Side-chain swaps in a nanobody against guanylate kinase

The starting design is a 123-residue nanobody modelled against a Bacillota guanylate kinase, which it meets mainly through its CDR2 and CDR3 loops. All structures and binding effects described here are computed, and none has been measured.

Target: MDKKIIVITGASGTGKTTISKYLKNTYRIPSVITHTTRLPRDGEKNGIDYYFETEDSFFKNHYLEKVEYSGHWYGSSEESLNKTWKKYNTASIVVDTQGAISYKERYGENAIVIFLEVDYDTVAQRLKLRGDDHKRLISRINSDEFLRDLRIPKELEGKSYKIINNDIEITKKRVDQIIKSEKVN

Starting nanobody: QVQLQESGGGLVQAGGSLRLSCAASERIPSSYVMGWFRQAPGREREFLAQINWGSGFTYYAESVKDRTTISRDNAKNTVYLEMNNLNADDTGIYFCAAMLFEYGSEEVEEEYWGQGTQVTVSS

Backbone model:
């Protein structure tokens, strides 16, 4: 049975985490545990939220993708994916669009890329309705990372599933269709 | 620790313009978003404009976008706010902020604020 990785990507606020949880709860498709050199926050546990590494231990792994952000490293490793694949035929991961390109280049047809998209007005409206400090949340939706990941990159066009996530129940149905068509068990 | 210092406030005549500066004590990393806020007497703090330090991409509050410009000078670690056609409603304390979001999240990880500079618009 071929091993597969479902790669979920898109800008912040497009529902990536919700879809990751849906895959775990409905299909028993686990998320790959990624690595970071930042220290754990209160409530975070090593081997659950991240593998919390030193710089020395971080660079002993073989990364499928990695990024330096604000003085800390983040990445997903072959080692962690292979550990998950020992127990499960299919795993999932949430990455930025550059990470998704790396996964598709590495695994070809065995990387099932799902790009989540919403339009800018929809994201802004959702953030206003939450009742949080929307001024800071509005600032987030225009960060360089958000803008980079807002549109499907050229490298993934024709090689990924694009889902416009304006309604989560419709999005889940599209995910169900993808699971069926890719014969993911 | 990043420390931010605003300058350029003071008394401005209605219809006039302001130009504020905000100097950072250290090199601003490219992942940061720099912004300007203001607080009028008796009101909540209000977002005005932001600039992505790395790319230079800008975003403005709808209420001021037609008369406001944010810019940066990377070499001087300084962000600027220009606002034209001032009126009495523009009176308040103007704050500079630097924000870093958590990797992969919408939550603010680091947040630095200046002390603020008073702008008073007279008729």
């Amino acid at each position: 049975m071929d091993k597969k990785i479902i790669v979920i990507t898109g800008a912040s606020g497009t529902g990536k985490t919700t879809i990751s949880k849906y895959l775990k709860n409905t299909y028993r498709i686990p998320s790959v545990i990624t690595h970071t050199t930042r220290l754990p926050r209160d409530g975070e546990k090593n081997g659950i939220d991240y593998y919390f590494e030193t710089e020395d231990s971080f660079f002993k792994n073989h990364y499928l993708e990695k990024v330096e952000y604000s003085g800390h490293w983040y990445g997903s490793s072959e080692e962690s994916l292979n550990k998950t694949w020992k127990k499960y035929n299919t795993a999932s991961i949430v990455v930025d669009t550059q990470g998704a390109i790396s996964y598709k280049e590495r695994y070809g047809e065995n990387a099932i890329v799902i790009f989540l998209e919403v339009d800018y007005d929809t994201v802004a409206q959702r953030l206003k309705l939450r009742g949080d400090d929307h001024k800071r949340l509005i600032s987030r939706i225009n960060s360089d990372e958000f803008l980079r990941d807002l549109r499907i990159p050229k490298e993934l066009e024709g090689k990924s599933y694009k889902i416009i996530n304006n309604d989560i129940e419709i999005t889940k149905k599209r995910v169900d269709q993808i699971i069926k068509s890719e014969k993911v068990n | 620790q990043v420390q931010l210092q605003e300058s350029g406030g003071g008394l401005v005549q209605a219809g006039g313009s302001l130009r504020l500066s905000c100097a950072a004590s250290e090199r601003i990393p490219s992942s940061y978003v720099m912004g300007w806020f203001r607080q009028a007497p008796g009101r909540e703090r209000e977002f005005l404009a932001q600039i992505n330090w790395g790319s230079g991409f800008t975003y403005y509050a709808e209420s001021v976008k037609d008369r406001t410009t944010i810019s940066r000078d990377n070499a001087k670690n300084t962000v600027y706010l220009e606002m034209n056609n001032l009126n009495a409603d523009d009176t308040g304390i103007y704050f500079c902020a630097a924000m870093l979001f958590e990797y992969g999240s919408e939550e603010v990880e680091e947040e630095y604020w200046g002390q603020g500079t008073q702008v008073t618009v007279s008729s």

Residues are numbered sequentially along each chain, without an antibody scheme. In CDR3, Y103 rests on the target's strand residues V67, Y69 and Y74, while F101 lies against its loop residues S139 and R140. Four CDR3 glutamates pair with the target's R41, R130 and R136. In CDR2, N52 and S55 hydrogen-bond to target D144.

In the first step, with L100->E and Y103->L, predicted binding weakens. Both original side chains touch target Y69, so adding a charge and removing a ring may spoil a nonpolar fit. The variant cannot be placed reliably, and the starting design stays.

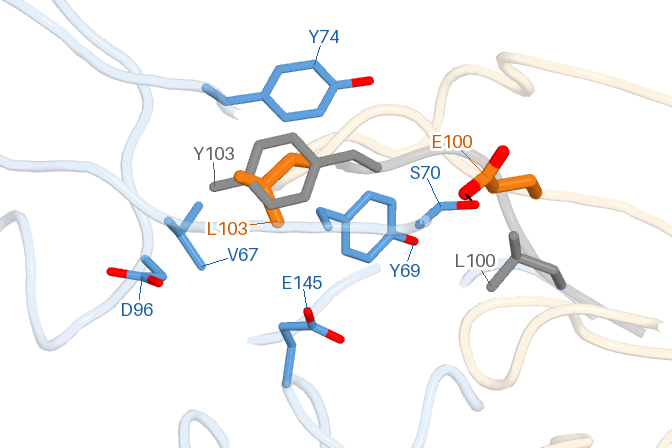
Y103->L and L100->E near target V67, Y69, S70 and Y74, with old side chains gray, new ones orange and target residues blue. Here and below, any dashes link polar atoms that lie close in one sampled model; the discussion ignores those that don't recur across predictions.

Against the target, S55->H with M99->W makes for a worse predicted binder. Histidine may be unable to copy serine's hydrogen bond to target D144, and tryptophan adds bulk where methionine has no steady contact. The new pose is uncertain, and neither swap is kept.

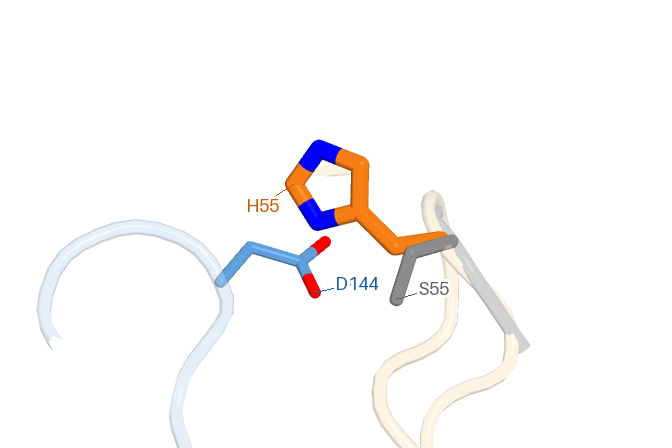
S55->H beside target D144, with the variant laid onto the earlier pose.

Comparing V33->L, L100->Y, F101->N and E106->S with the best design so far, the predicted advantage goes to the existing design. No dependable pose emerges. Serine cannot keep E106's salt bridge to target R130, and asparagine lacks the ring that lies on target S139 and R140, so either loss could contribute.

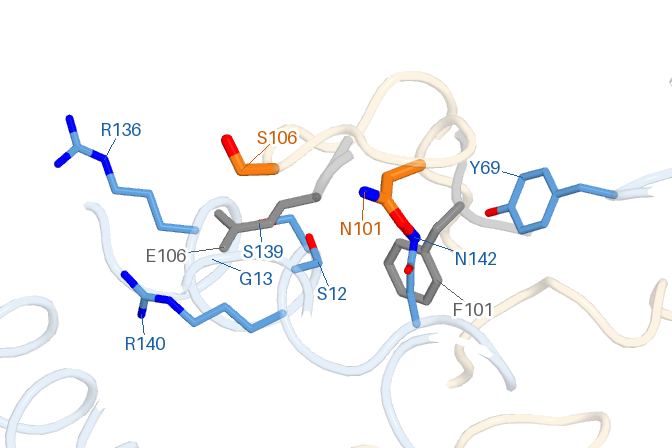
E106->S and F101->N near target G13, Y69, S139 and R140.

The S31->F and Y103->F swaps seem to hurt predicted binding. Both positions originally touch target Y69; one gains a ring and the other loses only a hydroxyl. Without a trustworthy pose the cause stays open, and the pair is dropped.

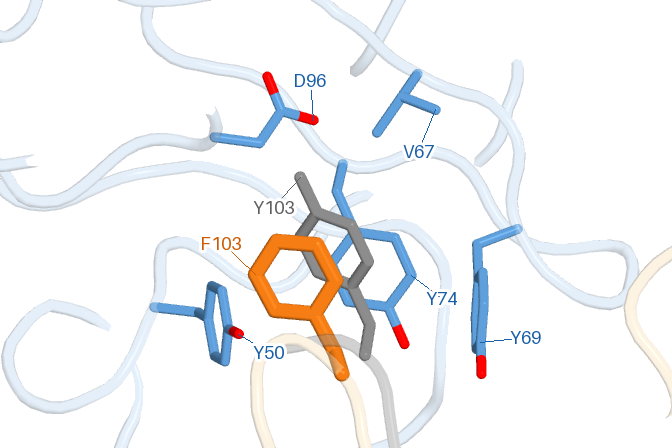
Y103->F near target V67, Y69 and Y74, with the variant laid onto the earlier pose.

With S31->Y, N52->Q, G54->N and Y103->F, modelled binding weakens. N52 hydrogen-bonds to the target's D144 and N142 backbone, a spacing that the longer glutamine may overshoot. The variant's placement is too uncertain to confirm this, and the starting design stands.

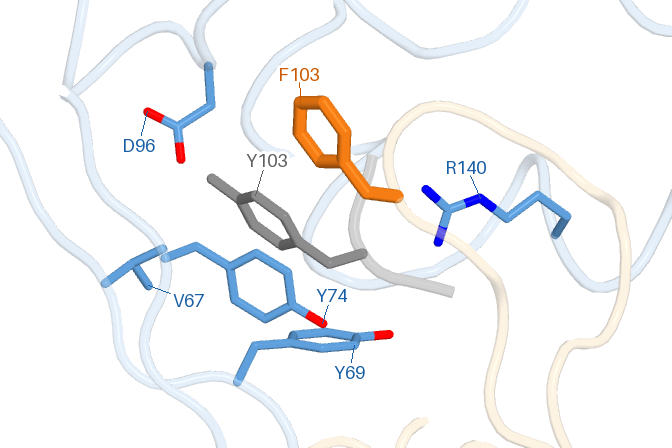
Y103->F overlaid on the earlier pose, among target V67, Y69, Y74, D96 and R140.

Against the target, the combination of S31->E, F101->W, Y103->R and G104->L makes for a far better predicted binder. R103 keeps tyrosine's contacts with target V67, Y69 and Y74 and adds a salt bridge to target D96. Arginine suits such a site because its long stem can lie along rings while its charged tip reaches an acid. L104 settles on target V94, V95 and D96, where glycine has no lasting contact.

W101 preserves phenylalanine's contacts, and E31 gains a hydrogen bond to the target's S70 backbone, though it lies near the like-charged target E145. Elsewhere, binder F37 gains packing, while Q50 loses a hydrogen bond and E106 some packing. No swap can take the credit alone, and all four are carried forward.

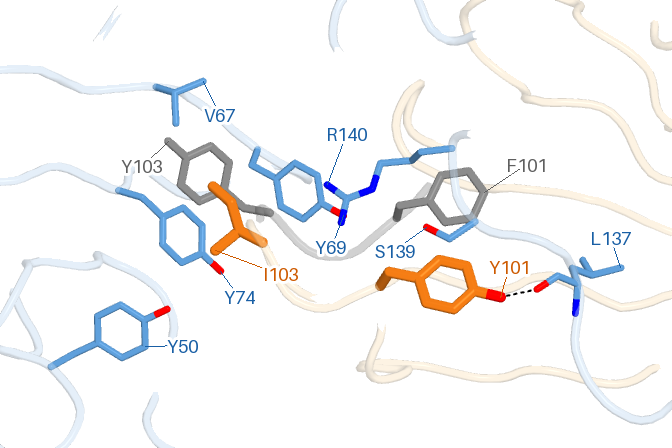
F101->Y and Y103->I near target V67, Y69, Y74, S139 and R140.

Order matters here: the F101->Y and Y103->I step comes just before that four-swap step, and so is made on the starting design. It makes for a worse predicted binder, with no reliable pose. Branched isoleucine may cover the target's V67, Y69 and Y74 less well than tyrosine, though the added hydroxyl at binder position 101 could also matter. That pair is discarded, and it is the following step, with E31, W101, R103 and L104, that supplies the best design so far.

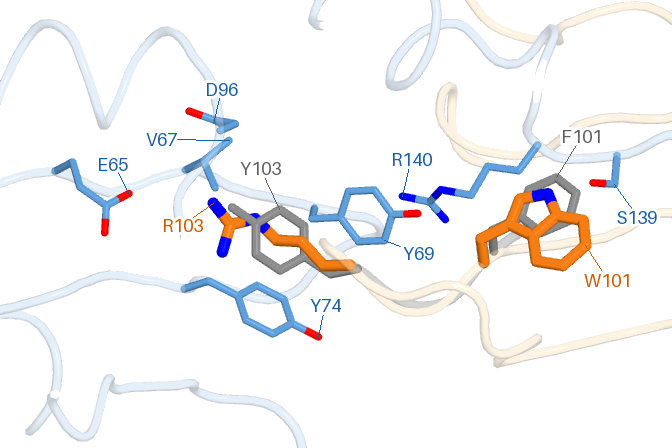
Y103->R and F101->W among target E65, V67, Y69, Y74, D96, S139 and R140.

Comparing Y59->D and E109->L with the best design so far, the predicted advantage goes to the variant. Tyrosine lies on target I138 and N142, whereas aspartate forms salt bridges with target K128 and R136 and touches I141. L109 gives up a salt bridge to target R41 but rests against both R38 and R41, whose stems can accept a nonpolar neighbour. Binder N52 trades its contacts with target S143 and D144 for a hydrogen bond to the I141 backbone. The new charge pairs plausibly outweigh the losses, and both swaps are kept.

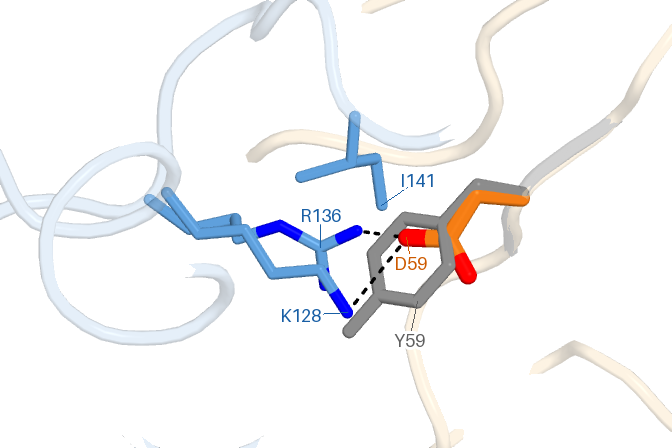
Y59->D near target K128, R136 and I141, with the old binder laid onto the new pose.

The A97->S and V108->A swaps seem to hurt predicted binding greatly. V108 makes a backbone hydrogen bond to target R41, which alanine only grazes, so valine may help hold the loop in place. Position 97 has little contact either way. Binder V33 changes partners and N52 loses its bond to target I141, but these shifts hardly explain so large a fall.

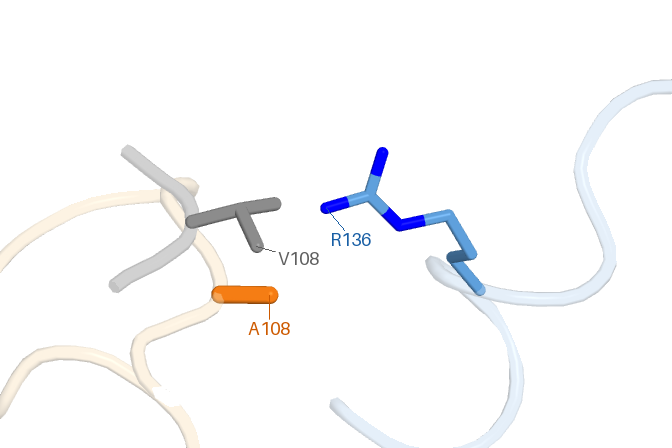
V108->A beside target R136.

With S105->G and E107->R, predicted binding weakens sharply. E107 pairs with target R41; arginine instead pairs with target E44 but comes close to the positive R38. The backbone hydrogen bond at binder position 105 moves from target R140 to S12. The pose shifts and W101 leaves target R140, perhaps reflecting both charge repulsion and a looser loop. Neither swap is retained.

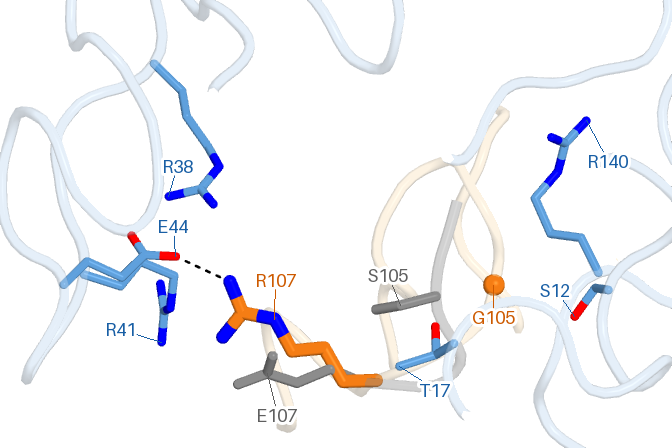
E107->R and S105->G near target S12, R38, R41, E44 and R140.

Against the target, the set N52->T, S55->N, E102->I and S105->D makes for a far worse predicted binder. In the best design so far, E102 bridges to target R38 and R41 and hydrogen-bonds to target Y50. Isoleucine's side chain can do neither, making it a likely contributor, although the variant has no settled pose.

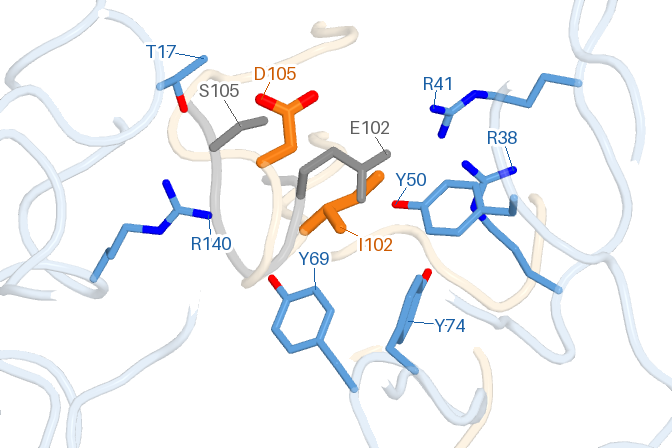
E102->I and S105->D near target R38, R41, Y50 and R140.

Comparing D59->Y, W101->Y, R103->Y and L109->Y with the best design so far, the existing design holds a large predicted advantage. The tyrosines cannot be located with confidence, but they remove the charges that link D59 to target K128 and R136, and R103 to target D96 and, by now, E65. Rings are probably poor substitutes for those pairs.

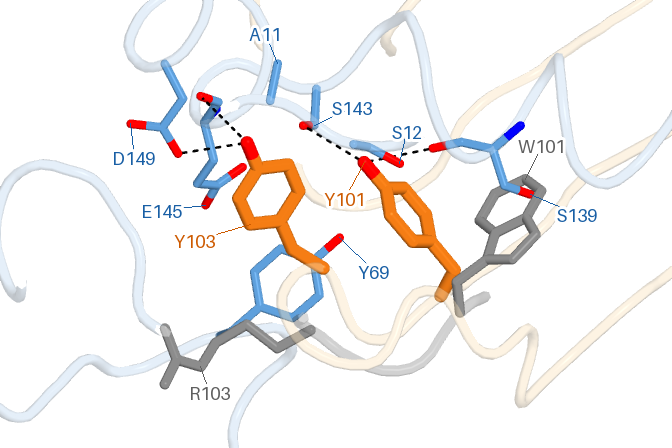
R103->Y and W101->Y near target S12, Y69, S139 and E145.

The S55->K, M99->I, E102->W and L109->D swaps seem to hurt modelled binding badly, and leave the pose unresolved. E102's salt bridges are again removed, and the residues touching target I138 (M99) and target R38 and R41 (L109) change too. An acid at binder position 109 evidently does not rescue this combination.

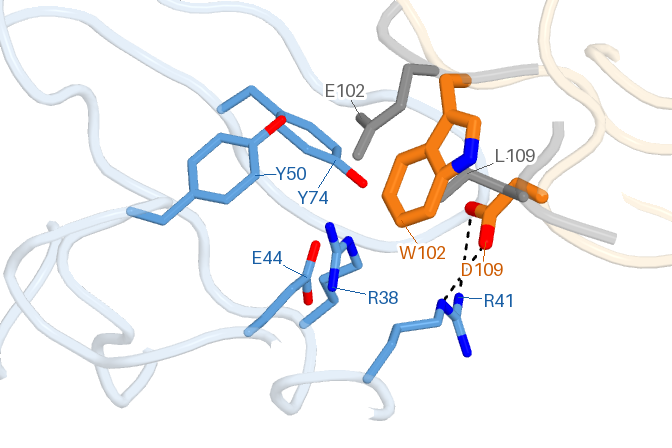
E102->W and L109->D near target R38, R41, E44 and Y50.

With Q50->R, D59->N, M99->L and E106->K, predicted binding weakens greatly. The nanobody adopts a different pose. E106 pairs with target R130 and R140, whereas lysine turns to target D96. N59 holds no steady contact, and R50 and L99 only brush the surface. Stripping acids from a basic region probably helps displace the binder, and the variant is set aside.

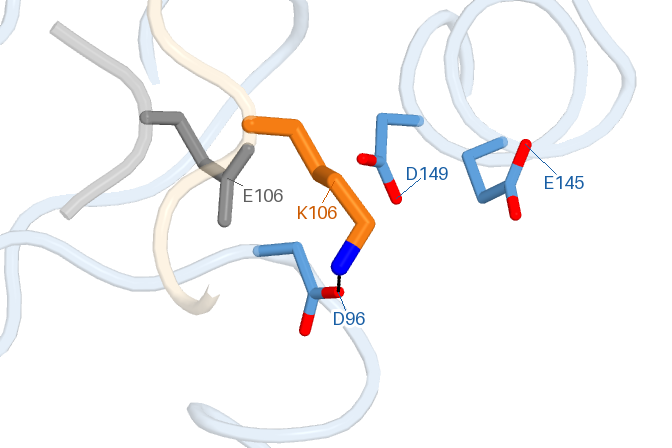
E106->K near target D96, E145 and D149, with the old binder laid onto the new pose.

Against the target, W101->L with L109->A makes for a far worse predicted binder. L101 keeps the backbone hydrogen bond to target Y69 but no longer covers S139. A109 makes a backbone bond to target R41 in place of leucine's packing. Binder E110 gains a salt bridge, while binder E44 and E106 each lose one. The smaller side chains probably leave the interface underfilled.

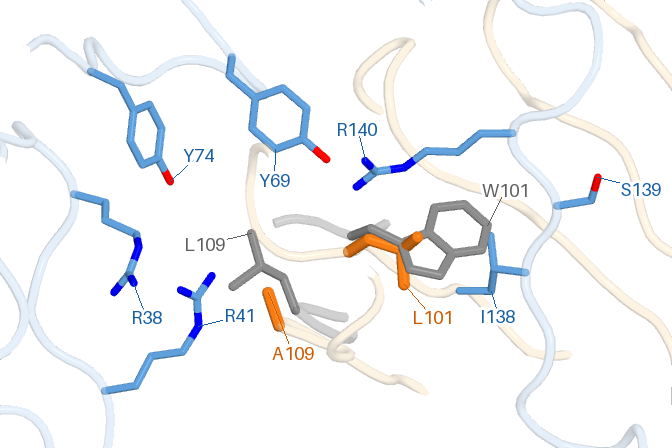
W101->L and L109->A near target R38, R41, Y69, I138, S139 and R140.

The best design overall carries S31->E, Y59->D, F101->W, Y103->R, G104->L and E109->L. It is predicted to bind far better than the start, with moderate confidence in its modelled interface.

Final nanobody: QVQLQESGGGLVQAGGSLRLSCAASERIPSEYVMGWFRQAPGREREFLAQINWGSGFTDYAESVKDRTTISRDNAKNTVYLEMNNLNADDTGIYFCAAMLWERLSEEVLEEYWGQGTQVTVSS

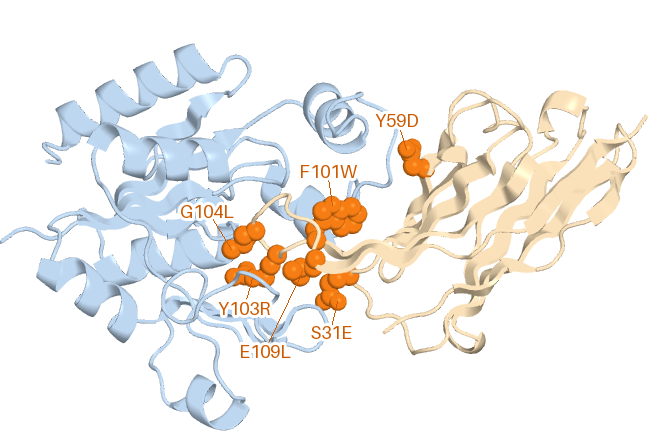
The final complex, with the target pale blue, the binder pale orange and side chains that differ from the start as orange spheres.

The predictions favor a binder that matches this target's charges patch by patch, chiefly through CDR3. Acids suit binder positions 102 and 107 near target R41, position 106 near target R130 and R140, and position 59 near target K128 and R136. Arginine suits position 103, where the target offers both tyrosine rings and the acids E65 and D96. Around these pairs, the favored design has a large aromatic at 101, leucines at 104 and 109, valine at 108, and hydrogen bonds from E31, Q50 and N52 to the target's backbone.

The predictions disfavor removing or reversing the matched charges, shrinking positions 101, 108 and 109, and placing purely nonpolar side chains at 103. Because every step combines swaps, each preference for a single position remains an inference.